The target, an Rrf2 family transcriptional regulator from Pseudomonadota: MQLMVSTDIALRTLIYLGQKNATATIQEVATACNISKTHLMKVVMTLVGANLLVSERGRNGGVRLALEPRDLSIGTVVRLMENNLALVVCMKGDAPTDSCPLLPRCRLKGVFSQAQDAFLASLDQSSLADLLA

The starting design, a 76-residue minibinder: GLSVEDYALLAMAFRENDGDIEAGRAQAYRMYPEDKKDIDAFFDFMKELAKEIDADVDFFGLIALQEFLDKLRRNQ

Predicted structure:
């Protein structure tokens, strides 16, 4: 199982901003994290849309964390950036439910759903603050 | 209607068109042909915001996205 590059970029951006504890320009973040500005902008727009970052107006504006690092779980970031963690086809949002020959007694979906929940629950045990220490 | 993620893609369309609001709108129509009302609401907001602030293309897109979503959330 491999997380998306966008999730890695999101975590690096959040760590940098947490370490700085202040507003940073997009160029500053891109340079500090060695990330292309195009890839970074896609991630930053997602984070701003989800209220994890705040953009500040002005010529020297930029982005900063919208909440305290101790209040942002790593699981929250992964859920936001990973739009498909389904481990089997029937866990996908558009999966055909009435055509599966194993229903209604199928245990496969339940087993992998429990594993996904355990994965995210493990990440919920860590906050951004834990990554800054 | 459009999700938060969809509006983020509209802001990216604006950026991909070098800050040309009407070119970004045209791209958005191709991306979401059933959602012209929501697209127009977002790009009309960008046109009004452009009268208030002077920012580079990347930062203008972020401000517009943030303030538009804040406006939607207040009206719900």
């Amino acid at each position: 199982m491999q997380l998306m590059v966008s999730t890695d970029i999101a975590l690096r951006t959040l760590i940098y901003l947490g370490q700085k504890n202040a507003t940073a320009t997009i160029q500053e973040v891109a340079t500090a994290c060695n990330i292309s500005k195009t890839h970074l902008m896609k991630v930053v727009m997602t984070l701003v849309g989800a209220n994890l970052l705040v953009s500040e107006r002005g010529r020297n504006g930029g982005v900063r964390l919208a909440l305290e690092p101790r209040d942002l779980s790593i699981g929250t970031v992964v859920r936001l950036m990973e739009n498909n963690l389904a481990l089997v086809v029937c866990m996908k949002g558009d999966a055909p439910t009435d055509s599966c020959p194993l229903l209604p007694r199928c245990r496969l979906k339940g087993v992998f759903s429990q594993a996904q929940d355990a994965f995210l629950a493990s990440l919920d045990q860590s906050s951004l603050a834990d990554l800054l220490a | 209607g459009l999700s938060v993620e969809d509006y983020a893609l509209l802001a990216m369309a604006f950026r991909e068109n070098d800050g040309d609001i009407e070119a970004g709108r045209a791209q958005a129509y191709r991306m979401y042909p059933e959602d012209k009302k929501d697209i127009d609401a977002f790009f009309d907001f960008m046109k009004e915001l452009a009268k208030e602030i002077d920012a580079d293309v990347d930062f203008f897109g972020l401000i517009a996205l943030q303030e538009f979503l804040d406006k939607l959330r207040r009206n719900q």

The site centered on a target helix carrying Met41, Val44, Met45, Val48 and Gly49, which binder helices 1 and 4 covered. Around this nonpolar surface lay the target's positively charged Lys37, Lys42 and Arg57 and its polar Asn51 and Ser55. All structures and effects on binding here were computed, not measured. Each variant was made from the working design, meaning the best so far, and compared with it.

## G61R and I63F

When G61R and I63F were modeled together in binder helix 4, the complex was destabilized. Gly61 had grazed target Met45, and Ile63 had rested against target Arg57. The variant could not be placed reliably. Crowding by the larger side chains was plausible, but neither could be singled out.

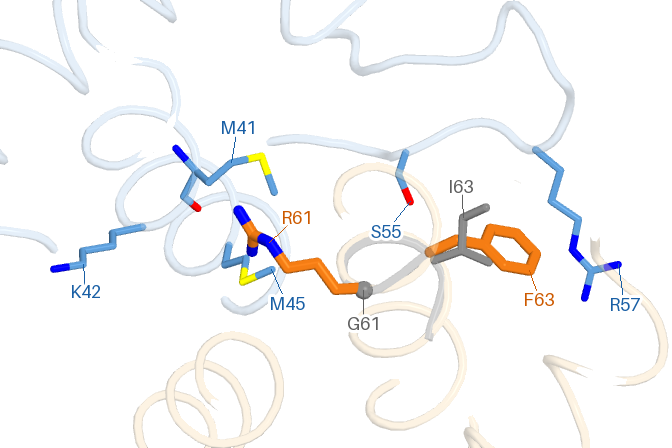
G61R and I63F overlaid on the earlier pose, with old side chains gray, new ones orange and target residues, including Met45 and Arg57, blue. Dashes in these pictures mark polar contacts in a single prediction; the text follows the consensus of the predictions, so the two can differ.

## R73H

The R73H variant's predicted binding was weaker than the working design's. Binder Arg73, on helix 4, had hydrogen-bonded to target Asn51 and the backbone of target Gly49. Histidine was perhaps too short to reach them, though no dependable pose confirmed this.

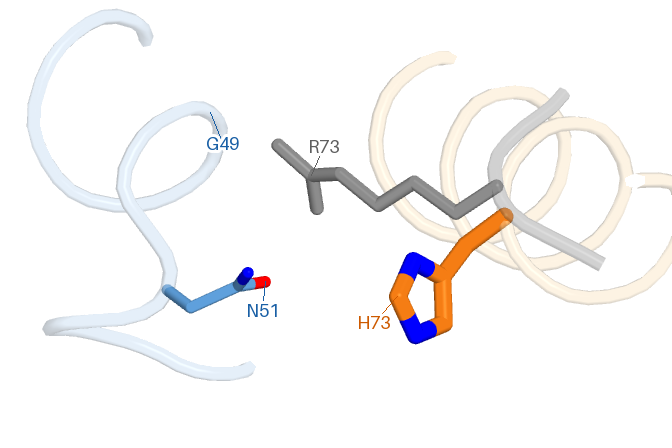
R73H beside target Gly49 and Asn51.

## L49K

In simulations, the L49K variant was predicted to bind about as favorably as the working design. On binder helix 3, Leu49 had only brushed target Arg57. Lysine put a like charge nearby, and binder Glu52 lost its salt bridge to that arginine, suggesting that this bridge was dispensable.

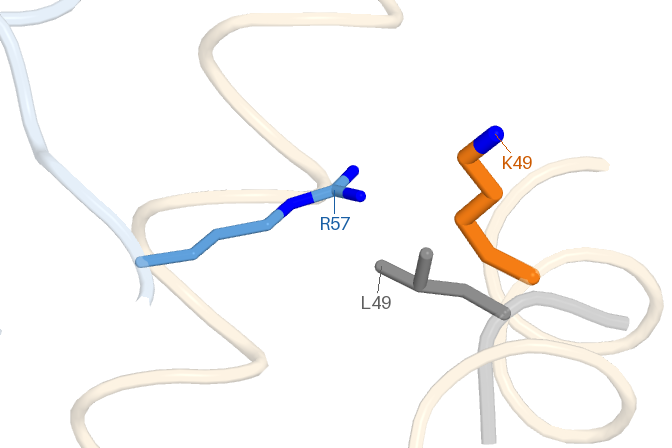
L49K beside target Arg57.

## A8V

For predicted binding, A8V was highly beneficial, and this variant became the working design. Both side chains, on binder helix 1, lay against target Met45, but valine's extra methyl groups probably filled the space better. Binder Leu62 also changed partners, trading target Ile26 and Met41 for Val48 and Ser55.

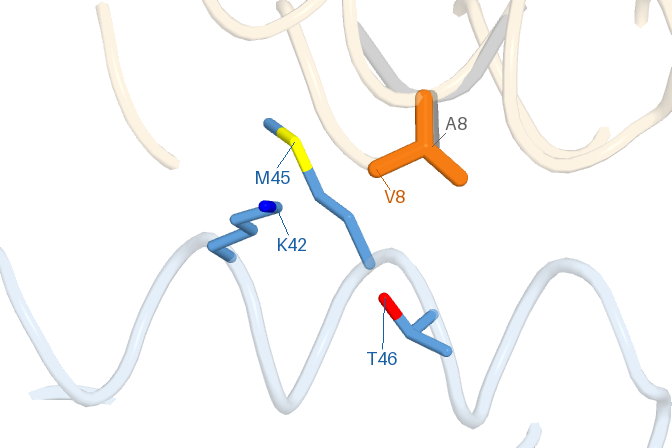
A8V with target Lys42, Met45 and Thr46.

## M12Q and I53Y

Modeling M12Q with I53Y greatly destabilized the complex. Binder Met12 had spanned target Met41, Lys42 and Met45, while Ile53, in a binder loop, had touched target Arg57. No trustworthy pose emerged. Polar glutamine may have suited the methionines poorly, but the bulky tyrosine could also have contributed.

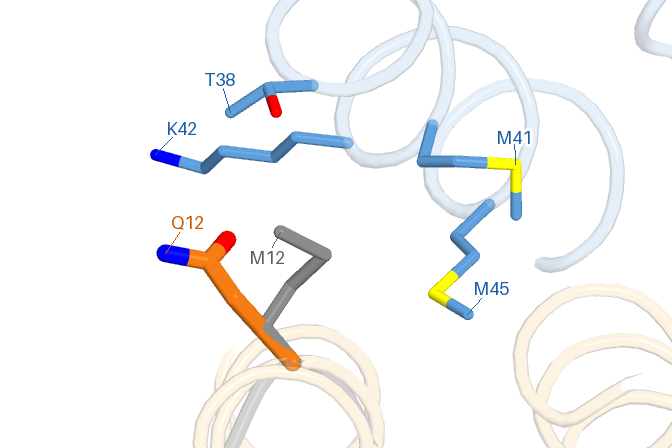
M12Q overlaid on the earlier pose, near target Met41, Lys42 and Met45.

## V4T and R15V

The variant carrying V4T and R15V had far weaker predicted binding than the working design. On binder helix 1, Val4 had covered target Gly49, and Arg15 had leaned on target Met41. Without a reliable model of the complex, this variant alone could not show which substitution mattered.

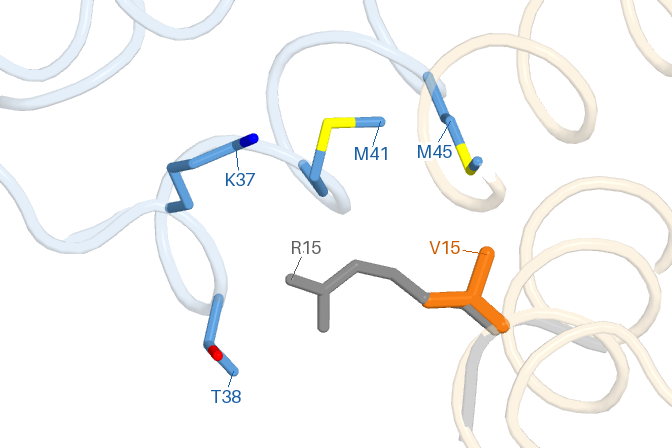
R15V overlaid on the earlier pose, near target Lys37, Met41 and Met45.

## D58V and G61L

In simulations, the D58V and G61L variant was predicted to bind far less favorably, and its placement was uncertain. Binder Asp58, on helix 4, had touched target Met41 and formed a salt bridge with target Lys37, which valine could not supply. As with G61R, a large side chain replaced the glycine near target Met45, but neither glycine substitution had been isolated.

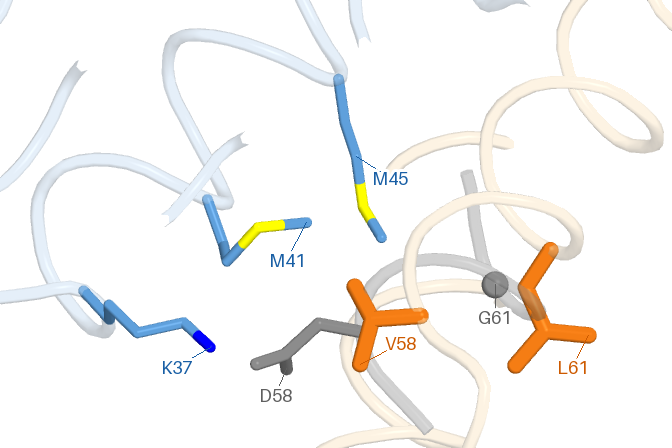
D58V and G61L overlaid on the earlier pose, with target Lys37, Met41 and Met45.

## V8K

V8K was very harmful to predicted binding. The lysine kept valine's contact with target Met45 and added a hydrogen bond to target Thr46. That bond apparently could not repay the cost of fitting a long, charged side chain into a nonpolar spot.

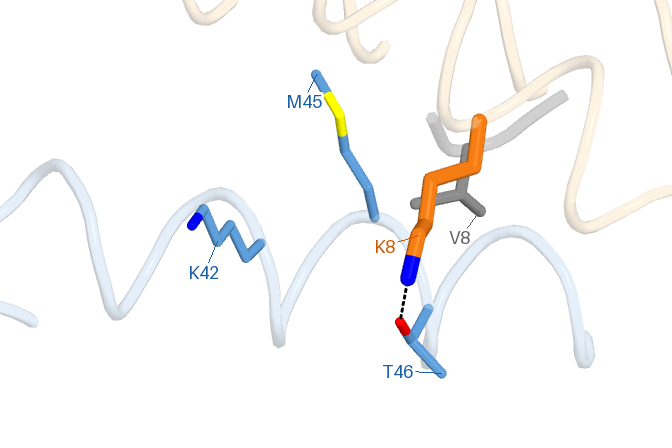
V8K with target Lys42, Met45 and Thr46.

## V4T

When V4T was modeled alone, the complex was essentially unaffected, and the working design kept Val4. Threonine, similar to valine in shape, still covered target Gly49. This pointed to R15V as the likelier cause of the earlier pair's large loss.

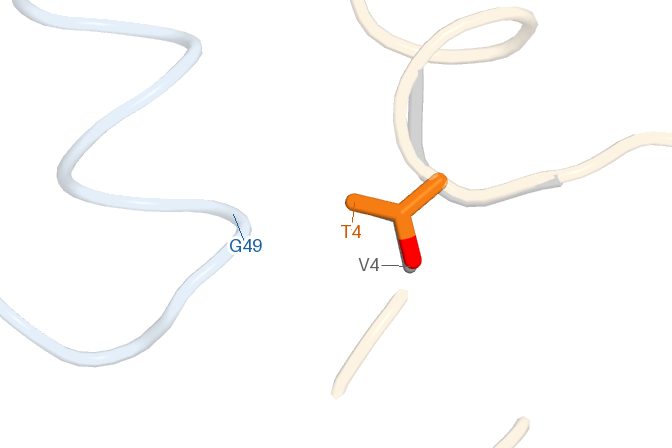
V4T beside target Gly49.

## L9N

The L9N variant's computed binding was stronger, and it became the working design. At this position on binder helix 1, leucine and asparagine both only skimmed target Lys42, so the contacts did not explain the gain. A polar amide may simply have been a better neighbor for lysine.

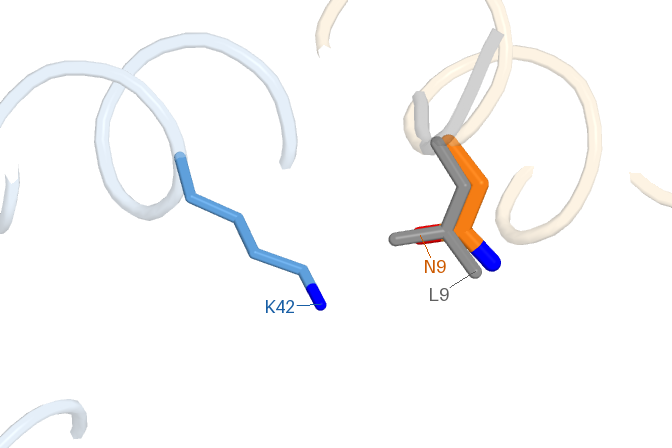
L9N beside target Lys42.

## F59L and L62V

In simulations, the F59L and L62V variant was predicted to bind more favorably, and both helix 4 substitutions were carried forward. Binder Phe59 had contacted target Glu56, Arg57, Gly61 and Gly62; leucine kept the glycines and reached target Ile26. Binder Val62 retained target Val44, Met45 and Val48 but left Ser55. The smaller nonpolar side chains may have seated the helix better, though the credit belonged to the pair.

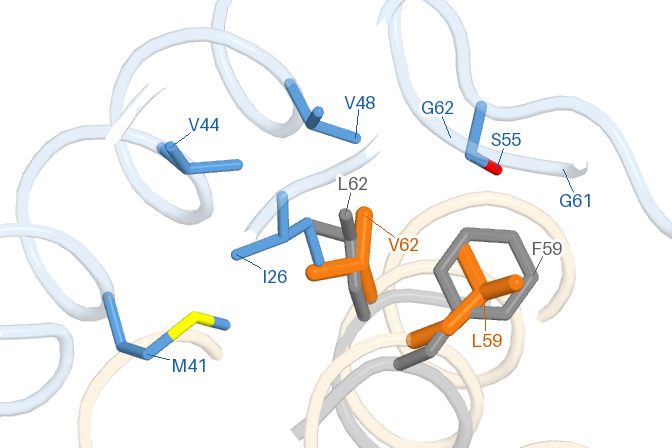
F59L and L62V with target Ile26, Val44, Val48, Gly61 and Gly62.

## R15T and I63K

Together, R15T and I63K were harmful to predicted binding. Binder Thr15 scarcely reached target Met41, where arginine had packed. Binder Lys63 still touched target Arg57 but brought a like charge close, and binder Gln66 lost a hydrogen bond to target Ser55. Lost contacts, repulsion or both could have been responsible.

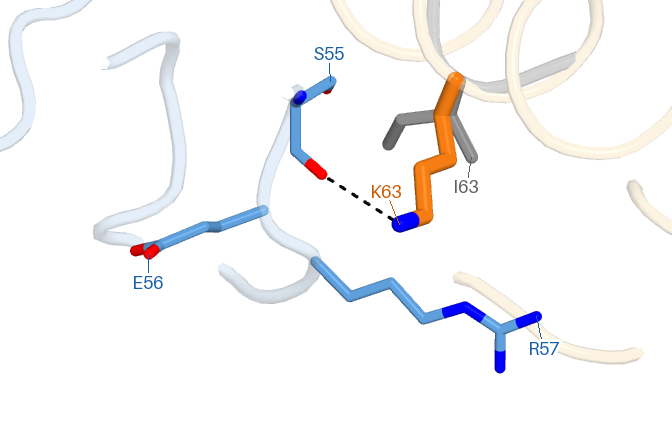
I63K with target Ser55, Glu56 and Arg57.

## Q66F

When Q66F was modeled, the complex was strongly destabilized. Gln66, on binder helix 4, had nestled against target Val48, Val54 and Ser55, hydrogen-bonding to the serine's backbone and side chain. Phenylalanine, unable to make those bonds, lay against target Met45, Val48 and Gly49. Binder Val4 and Val8 lost their respective contacts with target Gly49 and Met45, suggesting that the ring displaced helix 1.

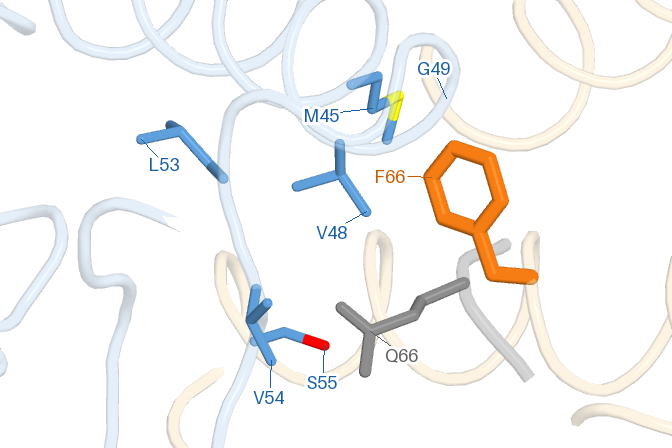
Q66F with target Met45, Val48, Gly49 and Ser55.

## Q66W

The Q66W variant's predicted binding was weaker than the working design's. Tryptophan kept glutamine's packing partners and added target Asn51, but made no hydrogen bonds to target Ser55. Binder Arg73 also lost its bond to the backbone of target Gly49. Both aromatic variants suggested that bulk could not replace glutamine's polar contacts.

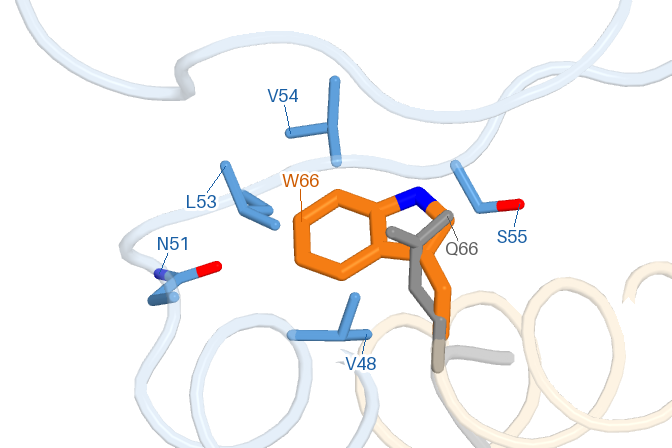
Q66W with target Val48, Asn51, Val54 and Ser55.

## V8E and L65V

In simulations, the V8E and L65V variant was predicted to bind far less favorably. Both binder positions still touched target Met45, but Glu8 lacked the contact that Val8 by then made with target Lys42. As with V8K, charge at position 8 seemed poorly tolerated, although shortening Leu65 on binder helix 4 may have contributed.

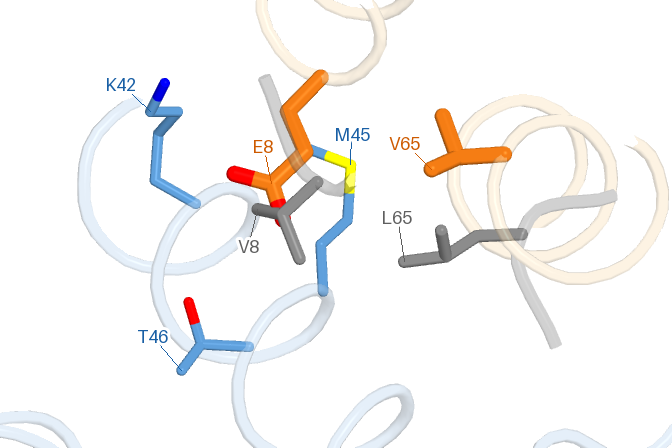
V8E and L65V with target Lys42, Met45 and Thr46.

## M12R and E67S

For computed binding, M12R with E67S was very harmful. Binder Arg12 gave up methionine's packing against target Met41 and Met45, instead hydrogen-bonding to target Thr46 and the backbone of target Lys42. On binder helix 4, Ser67 lost glutamate's salt bridge to target Arg57. Either loss could have mattered.

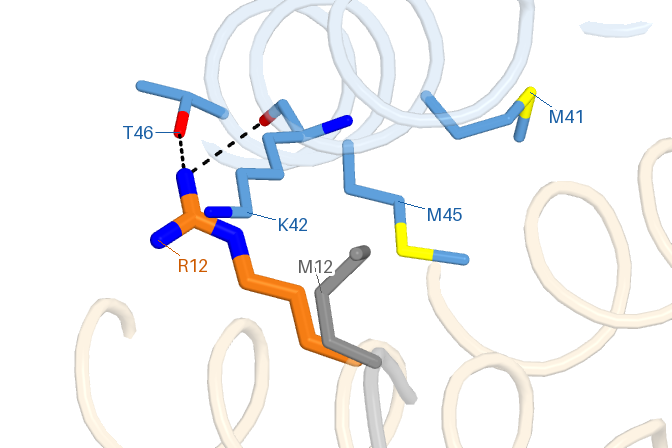
M12R with target Met41, Lys42, Met45 and Thr46.

## The final design and the target's preferences

The best design carried A8V, L9N, F59L and L62V. It had a confidently modeled interface, in which binder Asn9 hydrogen-bonded to target Lys42, and far better predicted binding than the start.

Its sequence: GLSVEDYVNLAMAFRENDGDIEAGRAQAYRMYPEDKKDIDAFFDFMKELAKEIDADVDLFGVIALQEFLDKLRRNQ

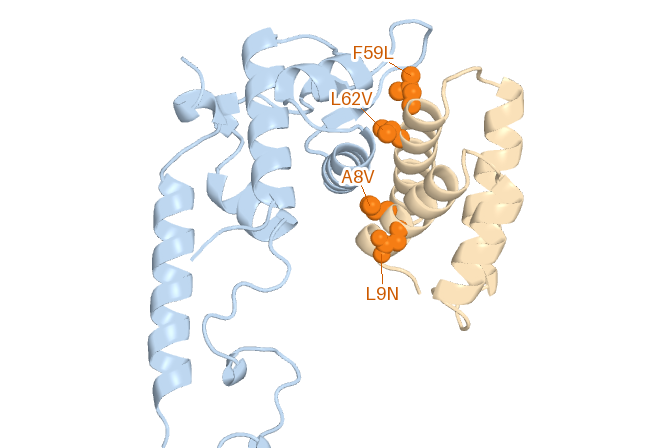
The final complex, with the target pale blue, the binder pale orange and the side chains changed from the start as orange spheres.

The predictions favored nonpolar cover around target Met45, supplied by binder Val8, Met12, Val62 and Leu65, with the clearest evidence for valine at position 8. They also preferred Leu59 and Val62 as a pair over their larger predecessors. At the polar rim, they favored binder Asn9 near target Lys42, binder Gln66 bonded to target Ser55, and binder Arg73 reaching target Gly49 and Asn51. Binder position 4 accepted valine or threonine.

Paired substitutions gave less certain support for keeping binder Met12, Arg15, Gly61 and Ile63, along with the acidic Asp58 and Glu67 facing target Lys37 and Arg57. The predictions disfavored charge at binder position 8, aromatic rings at position 66 and, more tentatively, trading nonpolar packing on the target's methionines for new hydrogen bonds.